# Designing a minibinder against a LytTR family DNA-binding domain

The target was a LytTR family transcriptional regulator DNA-binding domain-containing protein from Paenibacillus.

Target sequence: MLTVSKDVDGKCGKVDLPIQDILYMSYDRWKERVIIHTFHGVFYQVGTLKFWETLLNNSGCNFLNVDRSNSINMEKVVLMNSVFRVAYFSHDISKDSPKCQIAIRRYEEVAQTLNFFNPNIVFVT

Starting binder sequence: NEEEEYYEILVDLAKDFMEYQVGEEVDMDEDDYEELLKLIDEYMEKLAKKAKNPEMLYIYFLMMKDEIIEDLKEKIKERQRKKQ

Computed backbone of the complex, before any changes:
Amino acid sequence: MLTVSKDVDGKCGKVDLPIQDILYMSYDRWKERVIIHTFHGVFYQVGTLKFWETLLNNSGCNFLNVDRSNSINMEKVVLMNSVFRVAYFSHDISKDSPKCQIAIRRYEEVAQTLNFFNPNIVFVT
Amino acid sequence: NEEEEYYEILVDLAKDFMEYQVGEEVDMDEDDYEELLKLIDEYMEKLAKKAKNPEMLYIYFLMMKDEIIEDLKEKIKERQRKKQ
């Protein structure tokens, strides 16, 4: 369980979130918050993306840094679009489906790492 | 109905891609970011007017994406130069 804020400023209180629900983490430099992405919405933490990636990886998770602002839970990736260099966490893609962008300079490395970690990931073009 | 949903997904994905790609190469403030989003919308509307169906829109975007991204980068950089 991870305690996270419901909103940027803590005004709506906390939620205890199963760490297994985390799809990816992003950093919003204007709000100065780490954003925790799940199928049920987004939640917030203070601190840095590197801190939370390190903490969760030392707690049994498998987060991978994929650009300056994103860290992806490798266990949750099911689909990769190689044209747009984006990872999805469900097979039935809709407008509102969570997705995580991957840096062009990191994509080949990230795709190879993800494929090694989970050979069942579907790559589409 | 199904083609409209596909088109909407494609348009959103293309917009997100261009935003991320420019953002990786150009350091922008919030004003620059808002201008970028405006320019992306203008490009996608132009492509949508030429496209006969969602597949053609996707094909046109793929053919033009590198050119569009270079133009977006240059327009934002020119804007930043004028601010100095």
């Amino acid at each position: 369980m991870l305690t996270v804020s419901k909103d940027v400023d803590g005004k709506c209180g906390k939620v205890d979130l199963p760490i297994q629900d985390i799809l990816y983490m992003s950093y919003d430099r204007w709000k100065e918050r780490v954003i925790i992405h799940t199928f049920h919405g987004v939640f917030y933490q203070v601190g840095t993306l590197k801190f939370w990636e390190t903490l969760l990886n030392n707690s049994g998770c498998n987060f991978l840094n994929v650009d300056r602002s994103n860290s992806i839970n490798m266990e949750k990736v099911v689909l990769m679009n190689s044209v747009f260099r984006v990872a999805y966490f469900s097979h039935d893609i809709s407008k509102d489906s969570p997705k995580c962008q991957i840096a062009i300079r990191r994509y080949e490395e990230v795709a190879q790492t993800l494929n090694f970690f989970n050979p069942n990931i579907v790559f589409v073009t | 109905n199904e083609e409209e949903e596909y088109y909407e997904i494609l348009v959103d994905l293309a917009k997100d891609f261009m935003e991320y790609q420019v953002g990786e190469e150009v350091d922008m403030d919030e004003d620059d970011y808002e201008e970028l989003l405006k320019l992306i919308d203008e490009y996608m509307e132009k492509l949508a007017k030429k496209a006969k169906n969602p597949e053609m829109l996707y094909i046109y975007f793929l053919m033009m994406k590198d050119e569009i991204i270079e133009d977006l980068k240059e327009k934002i950089k020119e804007r930043q130069r004028k601010k100095q």

All structures here were computed, and each effect described reflects how a prediction rated the interface, with nothing measured in the laboratory.

## The binder's helices

The first step combined Q21W in the binder's first helix with L62Q in its third, and the pair was predicted to be damaging. Neither the starting design nor this variant could be placed reliably on the target, so there were no trustworthy contacts to explain the difference. The starting design remained the current lead.

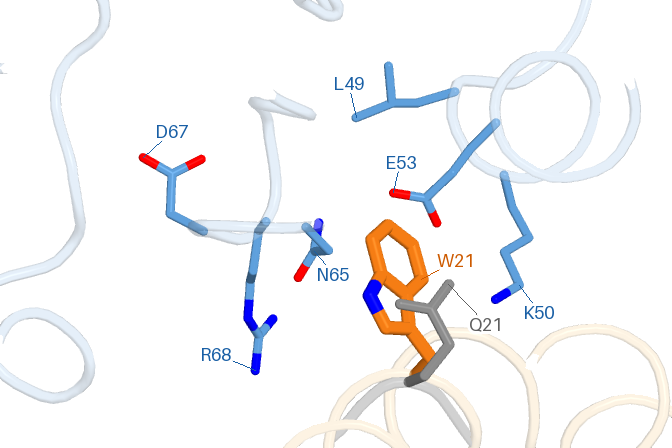
Q21W near target L49, K50, E53, N65, D67 and R68, with the old binder laid onto the new pose, the old side chain in gray, the new one in orange and target residues in blue. Dashes in these pictures mark polar contacts in a single prediction; a bond that most other predictions lack is treated as absent in the text.

With L13F and D16L, both in the first helix, the modelled interface deteriorated. These substitutions enlarged one hydrophobic side chain and replaced an acid with another hydrophobic one. The greasier helix still found no definite position on the target, and the pair was dropped.

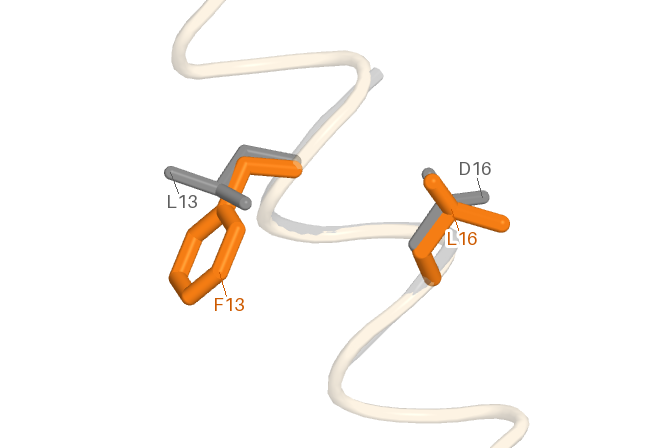
L13F and D16L, with the old binder laid onto the new pose and no target residue close enough to be drawn.

Next came D12L and L13A, which were also predicted to be damaging. In effect they moved a leucine one position back along the helix and removed a negative charge. The placement stayed too uncertain to suggest a cause, and the current lead was unchanged.

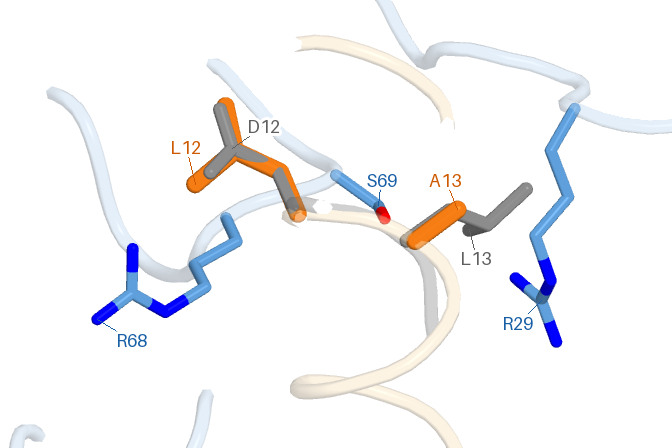
D12L and L13A near target R29, R68 and S69, with the old binder laid onto the new pose.

Y20N, on its own, was predicted to be tolerated. Exchanging a large aromatic side chain for a small amide left the binder without a settled position, as before, and the substitution was not kept.

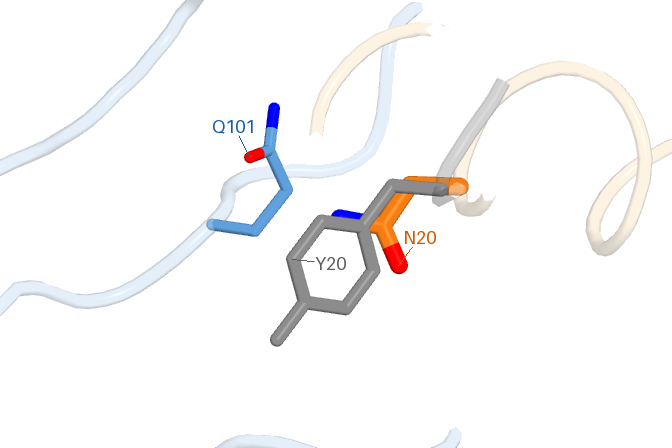
Y20N beside target Q101.

When Y20S, E30K and F61W were introduced together, one in each helix, the modelled interface improved. The binder now took up a well-defined position, with S20 against target Q101, K30 against target W30 and W61 against target F84.

Each contact made chemical sense. Serine takes little room beside a polar glutamine, the long methylene stretch of lysine can lie along an indole ring, and tryptophan offers a phenylalanine a broad aromatic surface. Because the substitutions arrived together, none could be given the credit alone. All were carried forward in the new current lead.

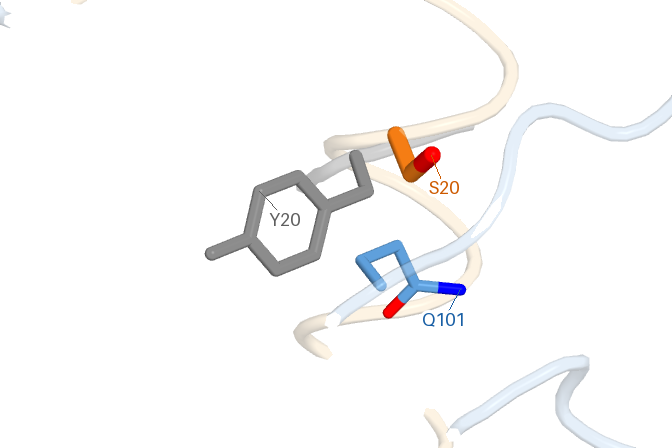
Y20S beside target Q101.

## Around target F84 and R105

The combination of E24Q, K30I and Y58Q was predicted to be severely damaging. In the current lead, binder E24 rested against target A103 and I104, hydrogen-bonded to the backbone of target I104 and R105, and formed a salt bridge with R105. Binder K30 lay on target W30, and binder Y58 on target F84.

The variant could no longer be positioned with confidence. Glutamine keeps the shape of glutamate but lacks its charge, isoleucine is shorter than lysine and branched, and the change at 58 removed a ring. Any of these could have contributed, and all were discarded.

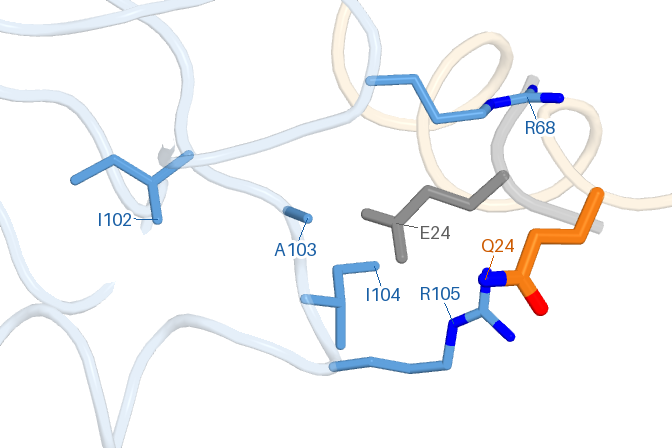
E24Q near target R68, I102, A103, I104 and R105, with the variant laid onto the earlier design's pose.

Y58N then altered one of those positions alone, and the modelled interface deteriorated. Where the tyrosine had sat firmly against target F84, the shorter asparagine only grazed it. The effect also reached binder E24, which lost its contact with target I104 and its hydrogen bonds to the backbone of I104 and R105. It moved against target R68 and close to the like charge of target D67.

A reasonable inference was that a ring at 58 helped set the angle of the whole binder, so that a small amide there disturbed distant contacts. Y58 stayed.

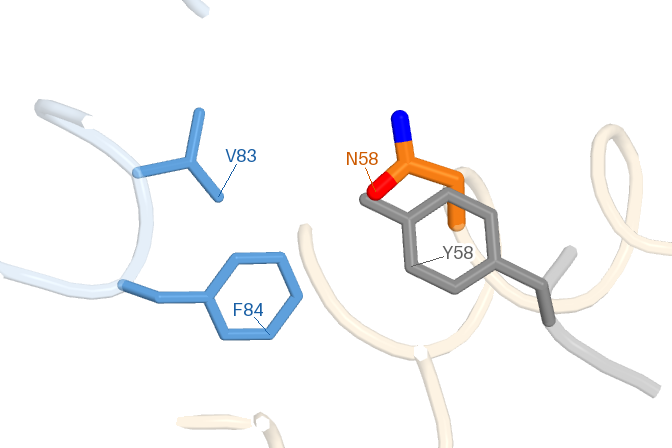
Y58N beside target V83 and F84.

The single substitution L13T was predicted to be highly damaging. Binder L13 had nestled against target F84 and K99, and with threonine the binder had no dependable placement. Leucine can meet both an aromatic ring and the hydrocarbon stem of a lysine. Threonine is shorter, partly polar and less comfortable in a helix, so it probably could not fill the same space. The leucine was retained.

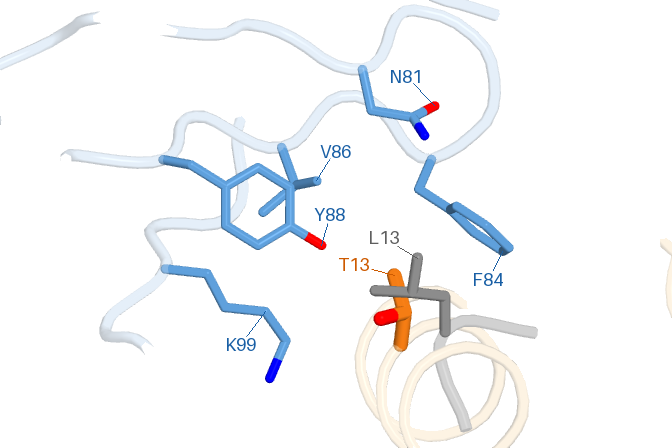
L13T among target N81, F84, V86, Y88 and K99.

After L10G and D29T, the modelled interface deteriorated sharply. Binder L10 had been another partner of target F84, whereas binder D29, in a loop, had only brushed target W30. The variant lost its defined position altogether. Glycine removes the side chain and tends to loosen a helix, which made L10G the likelier cause, although the pairing left that unproven. Neither was kept.

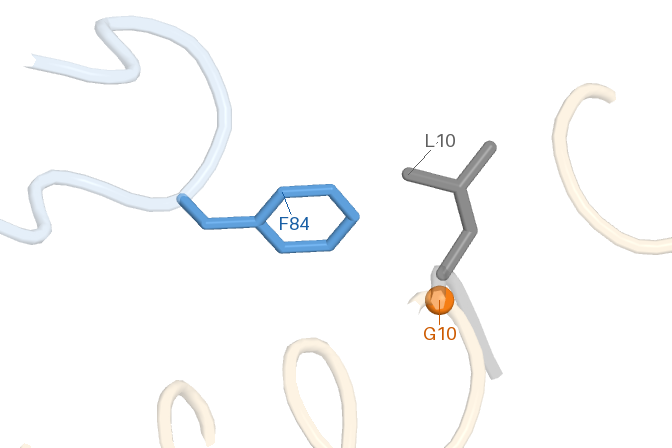
L10G beside target F84.

## The first helix and its neighbours

F17Y was predicted to be advantageous. The binder's phenylalanine had lain against target F84 and R85. Tyrosine preserved those contacts, reached target I104 and made a hydrogen bond to R85, as a ring bearing a hydroxyl can do at the border between hydrophobic and polar surface.

Further along the helix, binder E5 gained contact with target S94 and a hydrogen bond to the backbone of target K95, while binder D12 formed a salt bridge with target K99. The benefit may therefore have come from a small resettling of the helix as much as from the hydroxyl itself. This variant became the current lead.

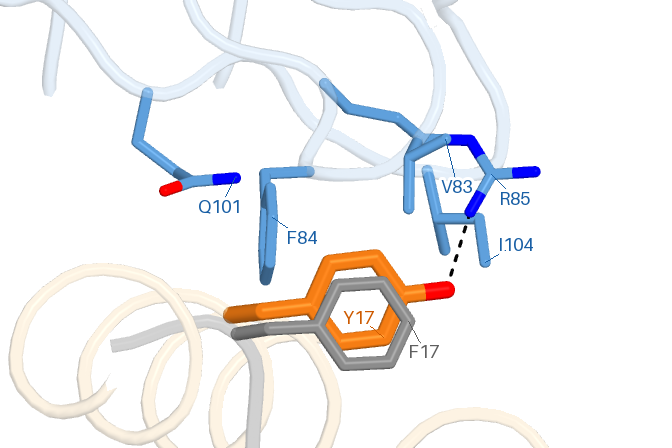
F17Y among target V83, F84, R85, Q101 and I104.

The modelled interface improved with G23E and D32E. Binder residue 23 hydrogen-bonded to target R68 through its backbone both before and after, and residue 32 had no persistent target contact in either form. The only gain was that binder E24 now lay against target R105.

These contacts explained little. Glutamate favours a helix more than glycine or aspartate does, so a steadier binder was one possible reason. Both substitutions were carried forward.

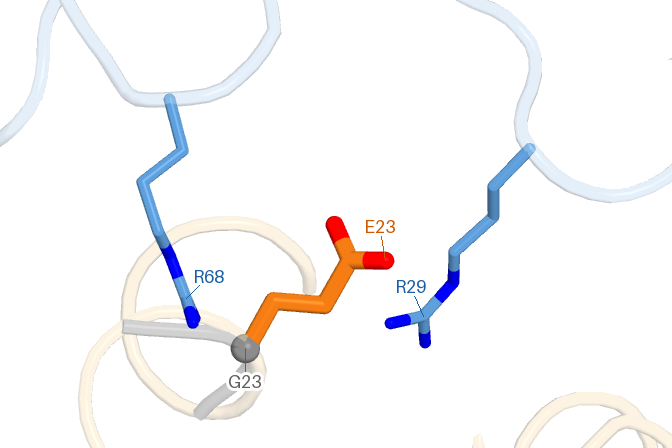
G23E near target R29 and R68.

E8Y, D12Y and D16Q together were predicted to be strongly damaging. In the current lead, binder E8 formed a salt bridge with target K95, and binder D12 and D16 did the same with target K99. The new tyrosines leaned on those lysines but could not pair with their charges, and Q16 made only glancing contact with target Q101.

Binder E24 also slipped, much as it had with Y58N. It gave up target I104 and the backbone of R105 for target R68, ending up near the negative D67. The result suggested that this lysine-bearing surface preferred acidic partners, without showing which acid mattered most. The substitutions were rejected.

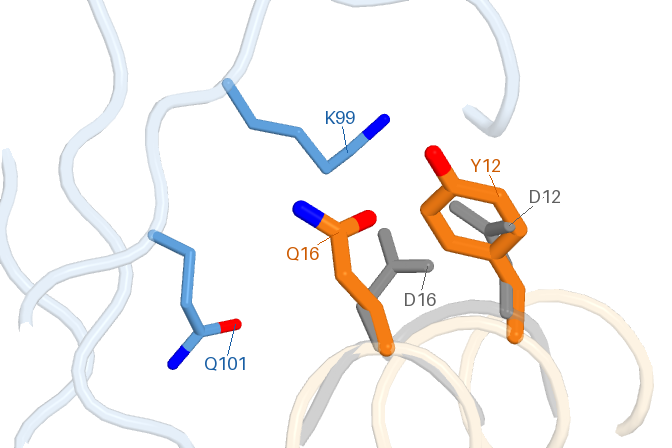
D12Y and D16Q near target K99 and Q101.

With Q21A and Y58H, the modelled interface improved. Binder Q21 had rested on target I104, which the alanine scarcely reached, but neighbouring binder S20 now made contact with it. Binder H58 lay against target V83 and F84, just as the tyrosine had in the current lead. Meanwhile, binder Y17 lost its hydrogen bond to target R85, so that bond was evidently dispensable.

Histidine, unlike asparagine, kept a flat ring at 58, which fitted the earlier inference about that position. Trimming residue 21 may have let the helix settle closer to target I104, but the two effects could not be separated. The pair entered the current lead.

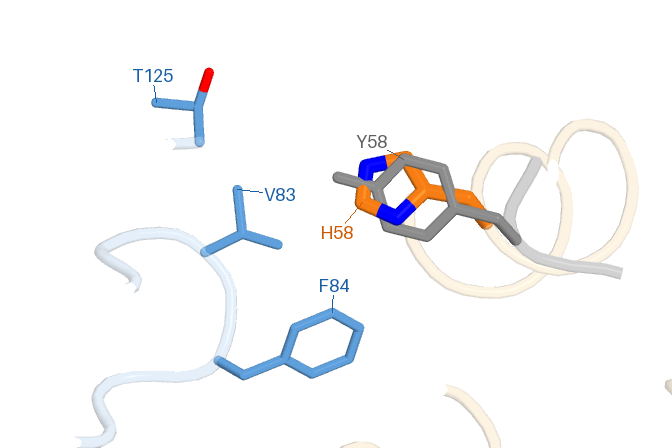
Y58H near target V83, F84 and T125.

## Binder side chains facing target F84

L13H with W61F was predicted to be very damaging. Binder L13 had touched target F84, V86 and K99. Histidine kept F84 and K99 but lost V86, instead contacting and hydrogen-bonding to target Y88. Binder F61 still met target F84, though with a smaller ring than tryptophan.

A new hydrogen bond thus did not guarantee a better interface. A polar ring at 13 may have suited the hydrophobic site poorly, consistent with L13T, but the smaller residue at 61 could also have contributed. Both were set aside.

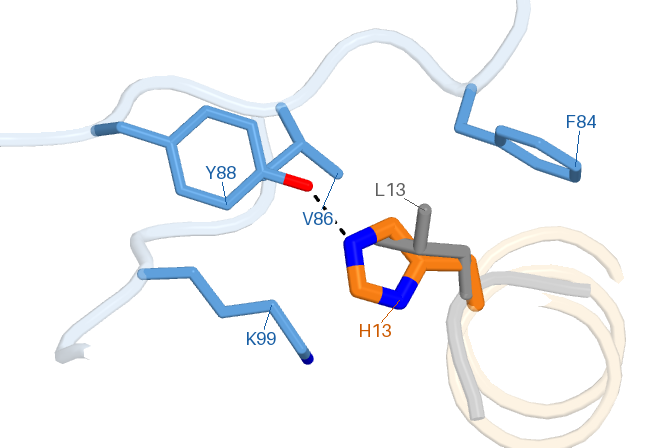
L13H among target F84, V86, Y88 and K99.

The modelled interface deteriorated greatly with E5R and L13K. Binder E5 had lain against target S94 and K95 and hydrogen-bonded to the backbone of K95, while binder L13 had occupied its site by target F84, V86 and K99. No reliable placement survived. Both substitutions put positive charge where a target lysine had been close by, so repulsion was a plausible cause, along with the loss of the leucine's hydrophobic fit. The current lead stood.

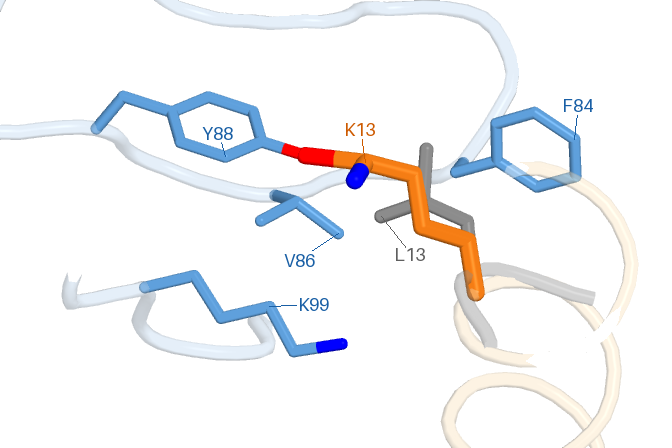
L13K among target F84, V86, Y88 and K99.

A14G was predicted to be tolerated. Alanine and glycine at this binder position both made only marginal contact with target F84, so the methyl group appeared to add little. With no gain, A14 was left in place.

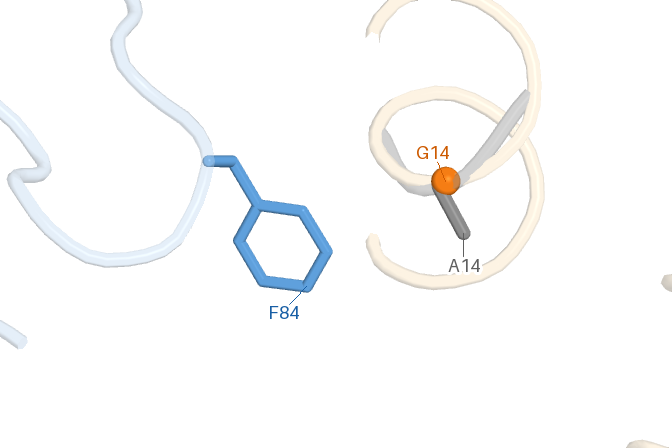
A14G beside target F84.

Y17G left the modelled interface essentially unchanged. The binder's tyrosine had contacted target F84, R85 and I104, whereas glycine merely skimmed target Q101. Binder S20 lost target I104 and binder H58 lost target F84. Binder L62 gained target V83, and binder K65 approached the like charge of target R85.

The contacts did not explain why so large a removal cost so little, although the rearranged third helix may have compensated. Despite the earlier gain from F17Y, a ring at 17 was not essential in this background. The substitution was not adopted.

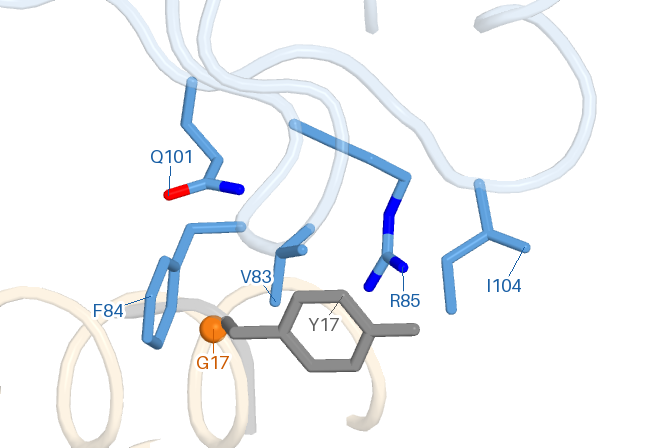
Y17G among target V83, F84, R85, Q101 and I104.

## The complex as a whole

The best design was the one obtained with Q21A and Y58H. Relative to the start it carried F17Y, Y20S, Q21A, G23E, E30K, D32E, Y58H and F61W, and its modelled interface was greatly improved and confidently placed.

Final binder sequence: NEEEEYYEILVDLAKDYMESAVEEEVDMDKDEYEELLKLIDEYMEKLAKKAKNPEMLHIYWLMMKDEIIEDLKEKIKERQRKKQ

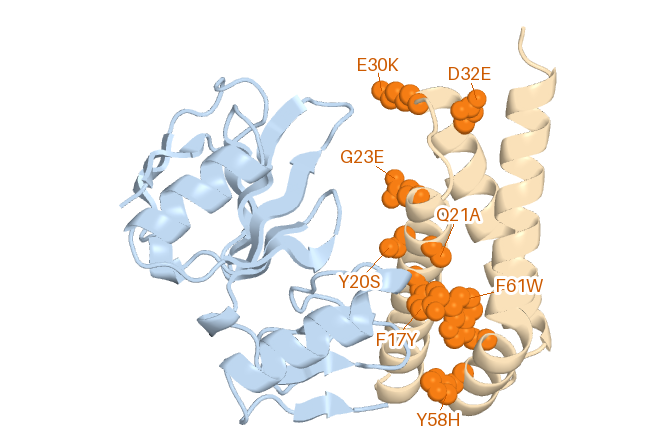
The whole final complex, with the target in pale blue, the binder in pale orange and side chains that differ from the start as orange spheres.

The predictions favoured a hydrophobic and aromatic cluster around target F84, supplied by binder L10, L13, Y17, H58 and W61. The clearest preferences were for leucine at 13 and a ring, tyrosine or histidine, at 58. Leucine at 10 and tryptophan at 61 were supported only by combined substitutions, while positions 14 and 17 could each accept glycine.

Around that cluster, the predictions favoured acids facing the target's basic residues: binder E5 and E8 by target K95, D16 by K99, D27 by R68, and E24 by R105 and the adjacent backbone. The best design also had small side chains at binder positions 20 and 21 near target I104, and binder K30 and Y33 against target W30, though none of these was tested alone in a well-placed design.

The changes to avoid, on these predictions, were polar or charged residues at binder position 13, a small amide at 58, stripping the acids from the first helix, and placing positive charge opposite the target's lysines.